# Nanobody swaps against the chaperone NapD

Target, NapD from Alphaproteobacteria: MSDPRWHVSSAVVTVADGAWQEVRRLVEAIDGVEVHGGDDTRLIVTIEGTSTGQLGDKLTEINLMEGVLAANMVFEHAEEPEETTCHST

Starting nanobody and initial baseline, numbered sequentially: DVQLVESGGGLVQPGGSLRLSCAASGRTFSSNVMGWFRQAPGKAREFVVAIVSTGGTTDAVSLEGRFTISRDNAKNTVYLQINSLRPEDTAVYYCASLSLNFNFGLRLPESYDYWGQGTLVTVSS

Modelled complex:
């Protein structure tokens, strides 16, 4: 069984005035999504999944929420396991 | 690429109902977000409703639930059901498609990649 790849990205969720509390509550309920900060107009979240498609699906679910104006993912490269053996010449 | 063709527009009376269709052609219909926008004379194009690939929907709150989107993936078609039509609903209605990406707002016209030519709905008093 090959090593599964982790897909983790940060995202900025832009919210309408007065919507941040409800959006935060809904976002926190999504499996693999955590809120790490923000202010009255934005949530800073991390999104985890088993594929980039799954991350996209979660971003789309966030976009469906009433009060979400946009969601912008900043891709963080998951640090791949580094196998440095046998690479000479 | 996706090509979109709207149909079903026309003249209706206030209080009536209308169903618009958007036939999509191309390879990735079922994985795309589909949306309906409208543009009244002299106004900016505005969001009406969207449906995502998993079937979730969202609509513009100002439209008070009068607009419902549905999707038939077997026919590559989305529909817009418009109920309780009002004169201010007079507009050109556009179908749009958004391919999966990671920087978008479902309610923002600039997020959508493909657009139909539009179909005119006129609500006469």
């Amino acid at each position: 069984m090959s090593d599964p790849r982790w897909h983790v990205s940060s995202a900025v969720v832009t919210v309408a005035d007065g919507a941040w509390q409800e959006v935060r509550r809904l976002v926190e309920a999504i499996d693999g999504v955590e809120v790490h900060g923000g202010d009255d107009t934005r949530l800073i979240v991390t999104i985890e999944g088993t594929s980039t498609g799954q991350l996209g699906d979660k971003l789309t679910e966030i976009n469906l929420m009433e009060g979400v104006l946009a969601a912008n993912m900043v891709f963080e490269h998951a640090e791949e396991p580094e196998e440095t053996t046998c690479h000479s010449t | 690429d996706v090509q979109l063709v709207e149909s079903g527009g026309g003249l209706v009376q206030p209080g009536g109902s209308l169903r618009l269709s958007c036939a999509a052609s191309g390879r990735t219909f079922s994985s795309n977000v589909m949306g309906w926008f409208r543009q009244a004379p002299g106004k900016a194009r505005e969001f009406v409703v969207a449906i995502v690939s998993t079937g979730g929907t969202t609509d513009a709150v100002s439209l008070e639930g009068r607009f419902t989107i549905s999707r038939d993936n077997a026919k590559n078609t989305v529909y817009l059901q418009i109920n309780s039509l009002r004169p201010e609903d007079t507009a050109v209605y556009y179908c749009a498609s958004l391919s999966l990406n990671f920087n978008f707002g479902l309610r923002l016209p600039e997020s959508y990649d493909y657009w139909g030519q539009g179909t005119l709905v006129t609500v006469s008093s």

Every structure and effect on binding here is a computational judgment, not a measurement.

## The CDR3 loop

Q: True or false: swapping F to Y at position 102, F to L at 104 and R to S at 107 strengthens predicted binding.

A: False; it gets far weaker, with no reliable pose. The baseline's F102 and F104 lie against the target's helix around L59, while R107 hydrogen-bonds to target backbone at N63, L64, M65 and V68. Disturbing them together probably removes too much support.

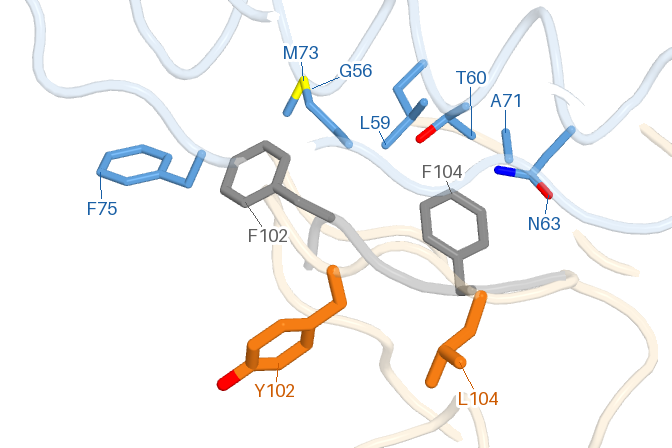
F to Y at 102 and F to L at 104 near target L59, N63 and M73, with old side chains gray, new ones orange and target residues blue. Dashes in these pictures mark polar contacts in a single prediction; the text follows the consensus of the predictions, so the two can differ.

Q: What do F to W at position 102 and R to K at 107 do to predicted binding?

A: They impair it. W102 keeps target T52 and M73 but loses G56, L59 and F75. K107 only grazes the backbone that arginine bonded, and a new hydrogen bond from binder T58 to target L64 apparently cannot compensate.

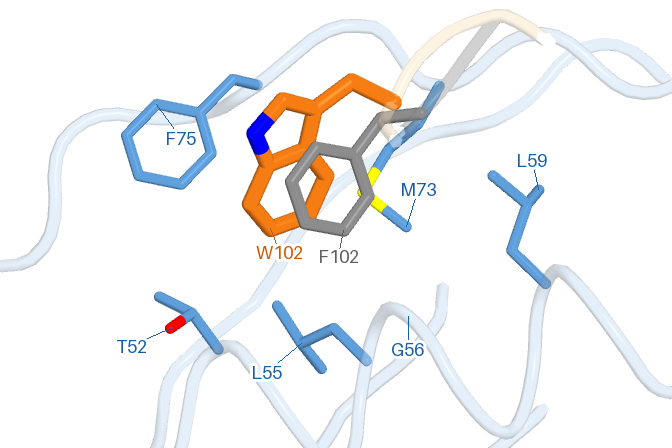
F to W at 102 near target T52, L59 and M73.

Q: Is this mutant a predicted gain, loss or neutral: G to L at position 56, L to Q at 100, F to Y at 102 and L to M at 106?

A: Loss, without a dependable pose. Binder L100 rested on target G56, and L106 on target N63 and L64. More polar groups at 100 and 102 may suit this greasy surface poorly.

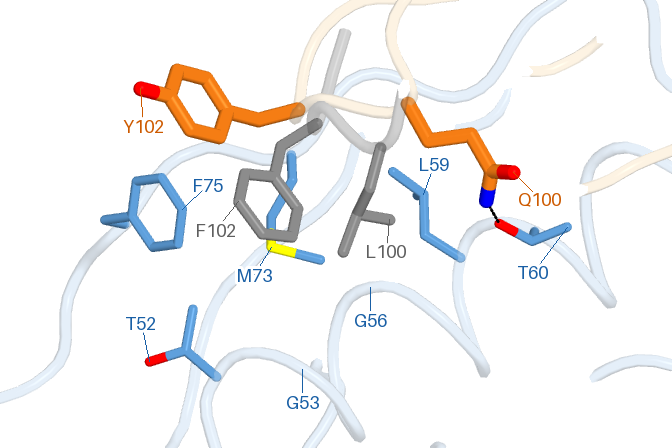
F to Y at 102 and L to Q at 100 near target G56, L59 and M73.

## CDR3 and its neighbouring loops

Q: Do D to K at position 59 and R to K at 107 push predicted affinity up or down?

A: Neither, it seems. Binder position 59 gives up a faint touch on target E66, and L100 leaves target G56. K107 retains backbone bonds to target M65 and V68, and T58 gains one to target L64, so the changes may balance.

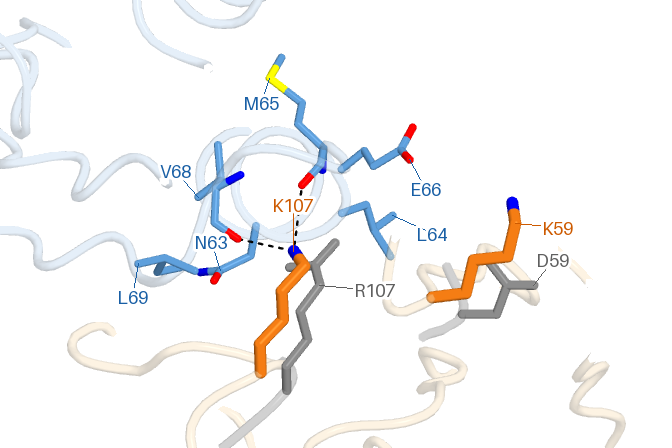
R to K at 107 and D to K at 59 near target N63, M65, E66 and V68.

Q: True or false: swapping N to D at position 32 and F to W at 102 strengthens predicted binding.

A: False; it is essentially unchanged. Binder position 32 has no lasting target contact either way. W102 touches less of the target but keeps G56, M73 and the backbone bond to M73, which may suffice.

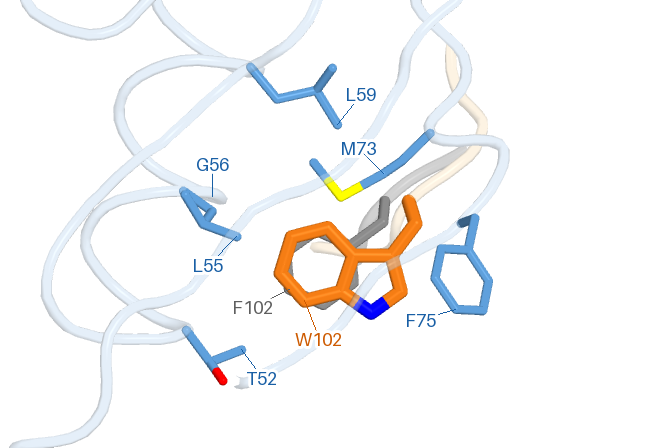
F to W at 102 near target G56 and M73.

Q: What happens to predicted binding with G to M at position 56, F to M at 102, F to Q at 104 and R to N at 107?

A: It is severely impaired, and the pose becomes uncertain. The rings that covered target L59 are gone, and asparagine probably lacks arginine's reach toward the target's backbone.

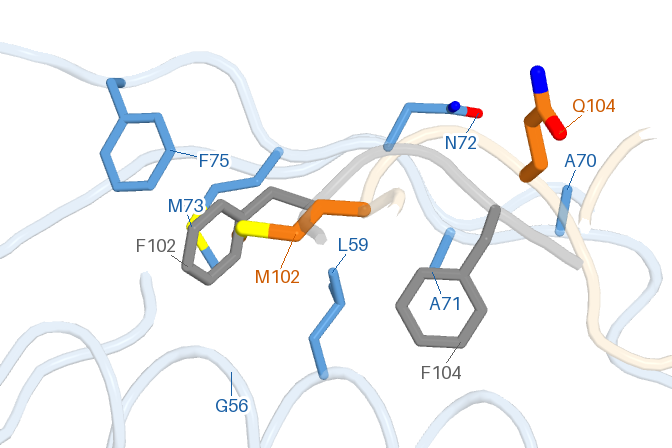
F to M at 102 and F to Q at 104, laid onto the earlier pose near target L59, A71 and M73.

Q: How would you label V to A at position 33 with R to K at 107: predicted gain, loss or neutral?

A: Gain, and both swaps enter the baseline. A33, in CDR1, drops valine's slight contact with target T60. K107 again bonds to target M65 and V68, T58 bonds to target L64, and L100 leaves target G56. Those same shifts accompanied a neutral result earlier, so the contacts don't explain this gain.

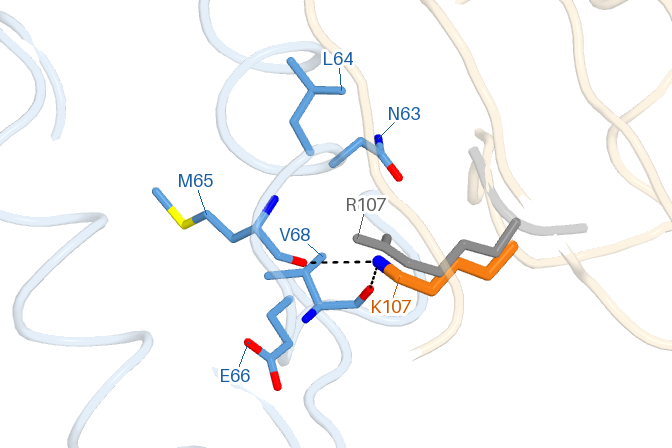
R to K at 107 near target N63, M65 and V68.

Q: Does predicted affinity go up or down with T to S at position 28, G to R at 56 and L to I at 106?

A: Down. Binder S28 stays off the target, and R56 gains contact with target L64. I106 keeps its backbone bond to target N63 but loses L64, perhaps because isoleucine branches closer to the backbone than leucine.

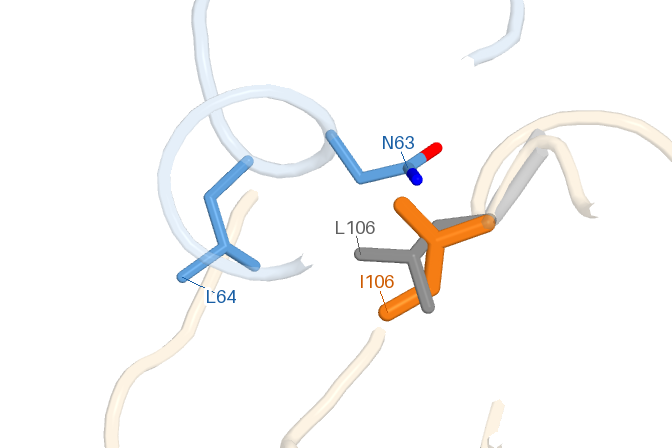
L to I at 106 near target N63 and L64.

Q: True or false: swapping S to P at position 53, D to K at 59, N to G at 101 and F to W at 102 strengthens predicted binding.

A: True, and all four are carried forward. The larger W102 ring trades target L59 for L55 while keeping T52, G56 and M73. Binder P53 and K59 make no stable contact, and G101 only brushes target L59. Tryptophan brought no gain before, so its companions may help by shaping the loops.

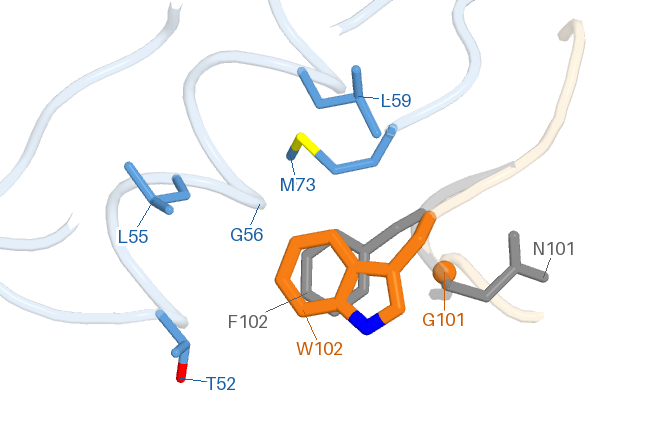
F to W at 102 and N to G at 101 near target L55, G56 and M73.

## The backbone of CDR3

Q: What do G to P at position 101 and F to P at 104 do to predicted binding?

A: They impair it greatly. P101 reaches target G56. P104 keeps a backbone bond to target A71 but loses T60 and N63, and W102 loses its backbone bond to target M73. Proline is rigid and lacks an amide hydrogen, so it probably disrupts the loop's pairing with the target's strand.

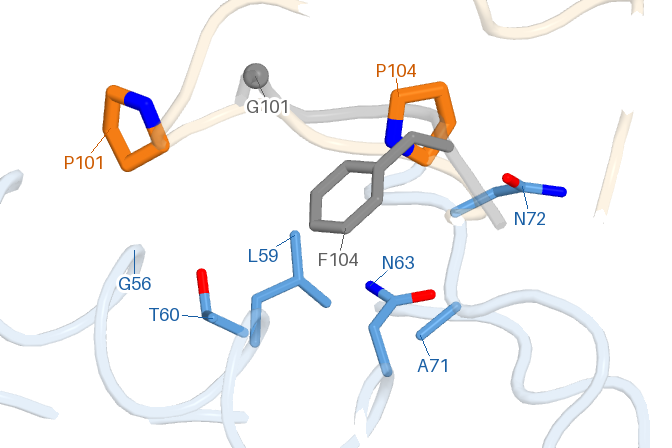
F to P at 104 and G to P at 101 near target T60, N63 and A71.

Q: Predicted gain, loss or neutral: G to R at position 101, W to Y at 102, G to N at 105 and L to I at 106?

A: A large loss, with no trustworthy pose. The binder's glycines lay close to target L59 and to N63, L69 and A70, respectively. Replacing them may crowd the loop, while tyrosine offers less nonpolar surface than tryptophan.

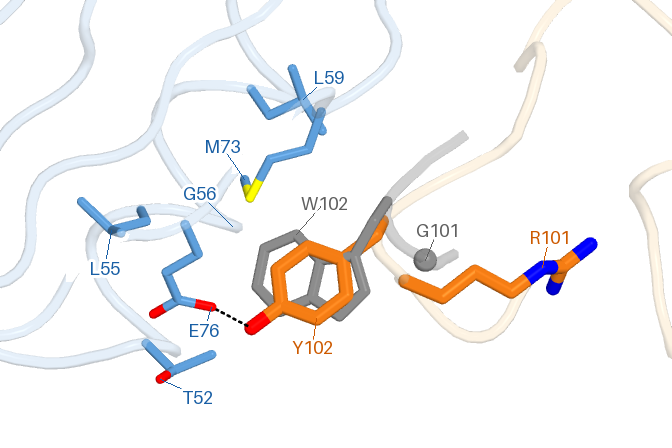
W to Y at 102 and G to R at 101 near target L55, L59 and M73.

## CDR2 and the target's helix

Q: Would you expect T to S at position 57 and T to I at 58 to move affinity up or down?

A: Down, in the prediction. S57 still skims target L64. I58 lies against L64 but has no hydroxyl to bond to its backbone. Binder L106 and K107 also lose bonds to target N63, and K107 trades target M65 for E66, suggesting that threonine helps seat this region.

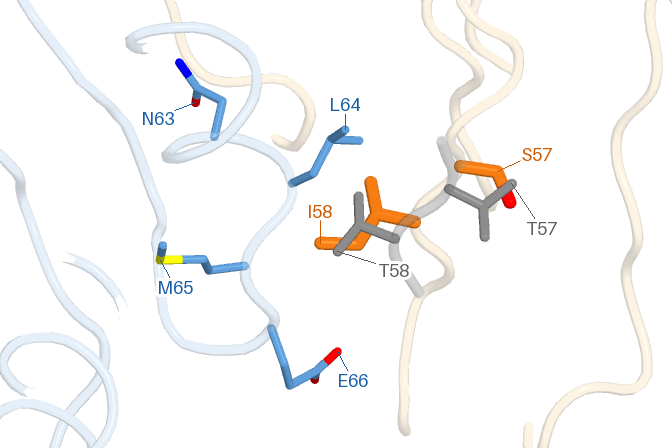
T to I at 58 and T to S at 57 near target L64 and M65.

Q: True or false: swapping G to K at position 56, L to F at 100 and L to R at 106 strengthens predicted binding.

A: False; it gets much weaker, and no convincing pose emerges. Binder G56 and L100 had only marginal contacts, but L106 sat against target N63 and L64. Positive charges beside that target leucine are plausibly a poor match.

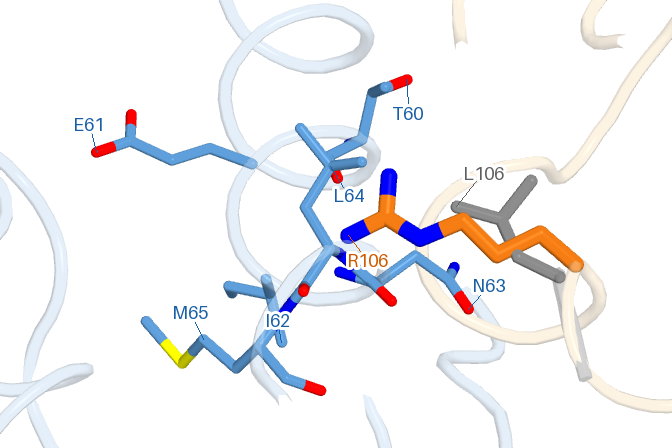
L to R at 106, laid onto the earlier pose near target N63 and L64.

Q: How do V to L at position 52 and G to F at 105 affect predicted binding?

A: They impair it badly, leaving the pose unresolved. Binder V52 nestled against target T60 and L64, and G105 passed close to target N63, L69 and A70. Either site may lack room for a larger side chain.

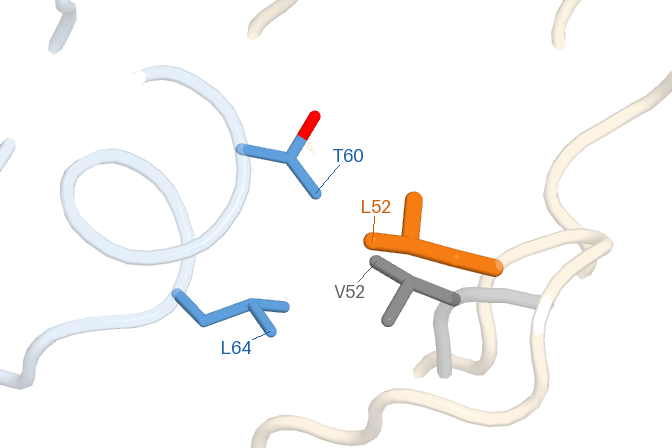
V to L at 52 near target T60 and L64.

## The rim and the aromatic contact

Q: Which predicted label fits S to N at position 31, N to D at 32 and S to K at 99: gain, loss or neutral?

A: Gain, and all three join the baseline. None of these binder positions holds a steady target contact before or after, so any benefit is presumably indirect.

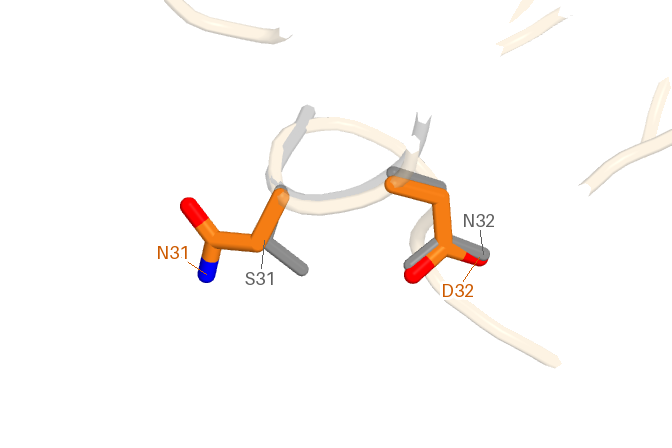
S to N at 31 and N to D at 32, with no target residue close enough to draw.

Q: Do T to M at position 58, G to T at 101 and W to Y at 102 send predicted affinity up or down?

A: Sharply down. M58 spreads over target L64, M65 and E66 but forfeits threonine's hydrogen bond. T101 merely brushes target L59. Y102 keeps target M73 but trades T52, L55 and G56 for L59 and F75. Binder F104 loses target L59, and K107 trades its bonds to target M65 and V68 for E66. The new contacts apparently cannot replace the old.

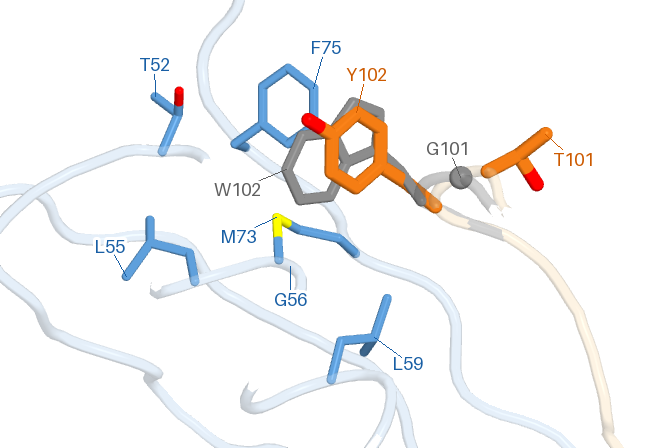
W to Y at 102 and G to T at 101 near target L55, L59 and M73.

## The whole interface

The best design, predicted to bind far better than the start and with a confidently modelled interface, is: DVQLVESGGGLVQPGGSLRLSCAASGRTFSNDAMGWFRQAPGKAREFVVAIVPTGGTTKAVSLEGRFTISRDNAKNTVYLQINSLRPEDTAVYYCASLKLGWNFGLKLPESYDYWGQGTLVTVSS

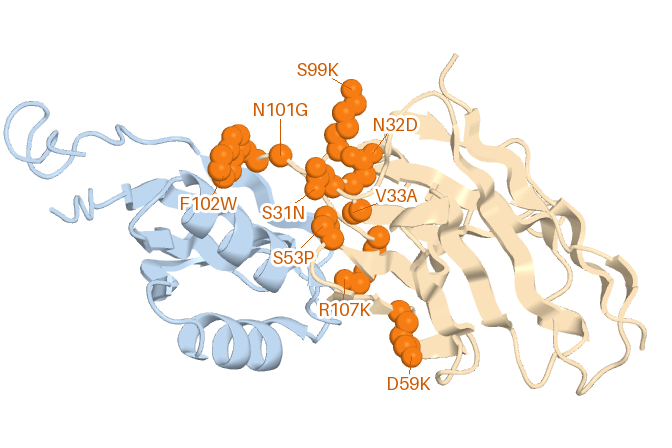
The final complex, with the target pale blue, the binder pale orange and side chains that differ from the start as orange spheres.

The predictions favor a CDR3 that pairs its backbone with target A71 and M73 while covering the adjacent helix. That means tryptophan or phenylalanine at binder position 102, against target T52, G56 and M73, and phenylalanine at 104, against target L59, T60 and N63. They also favor leucine at 106 beside target L64, and lysine or arginine at 107 to donate hydrogen bonds to target backbone past the helix's end. In CDR2, compact V52 and hydroxyl-bearing T58 suit target L64.

They disfavor tyrosine at binder position 102, prolines at 101 and 104, bulk in place of binder G56 or G105, and replacing T58, F104 or L106. Each of these was tried only alongside other swaps, so its individual cost remains an inference.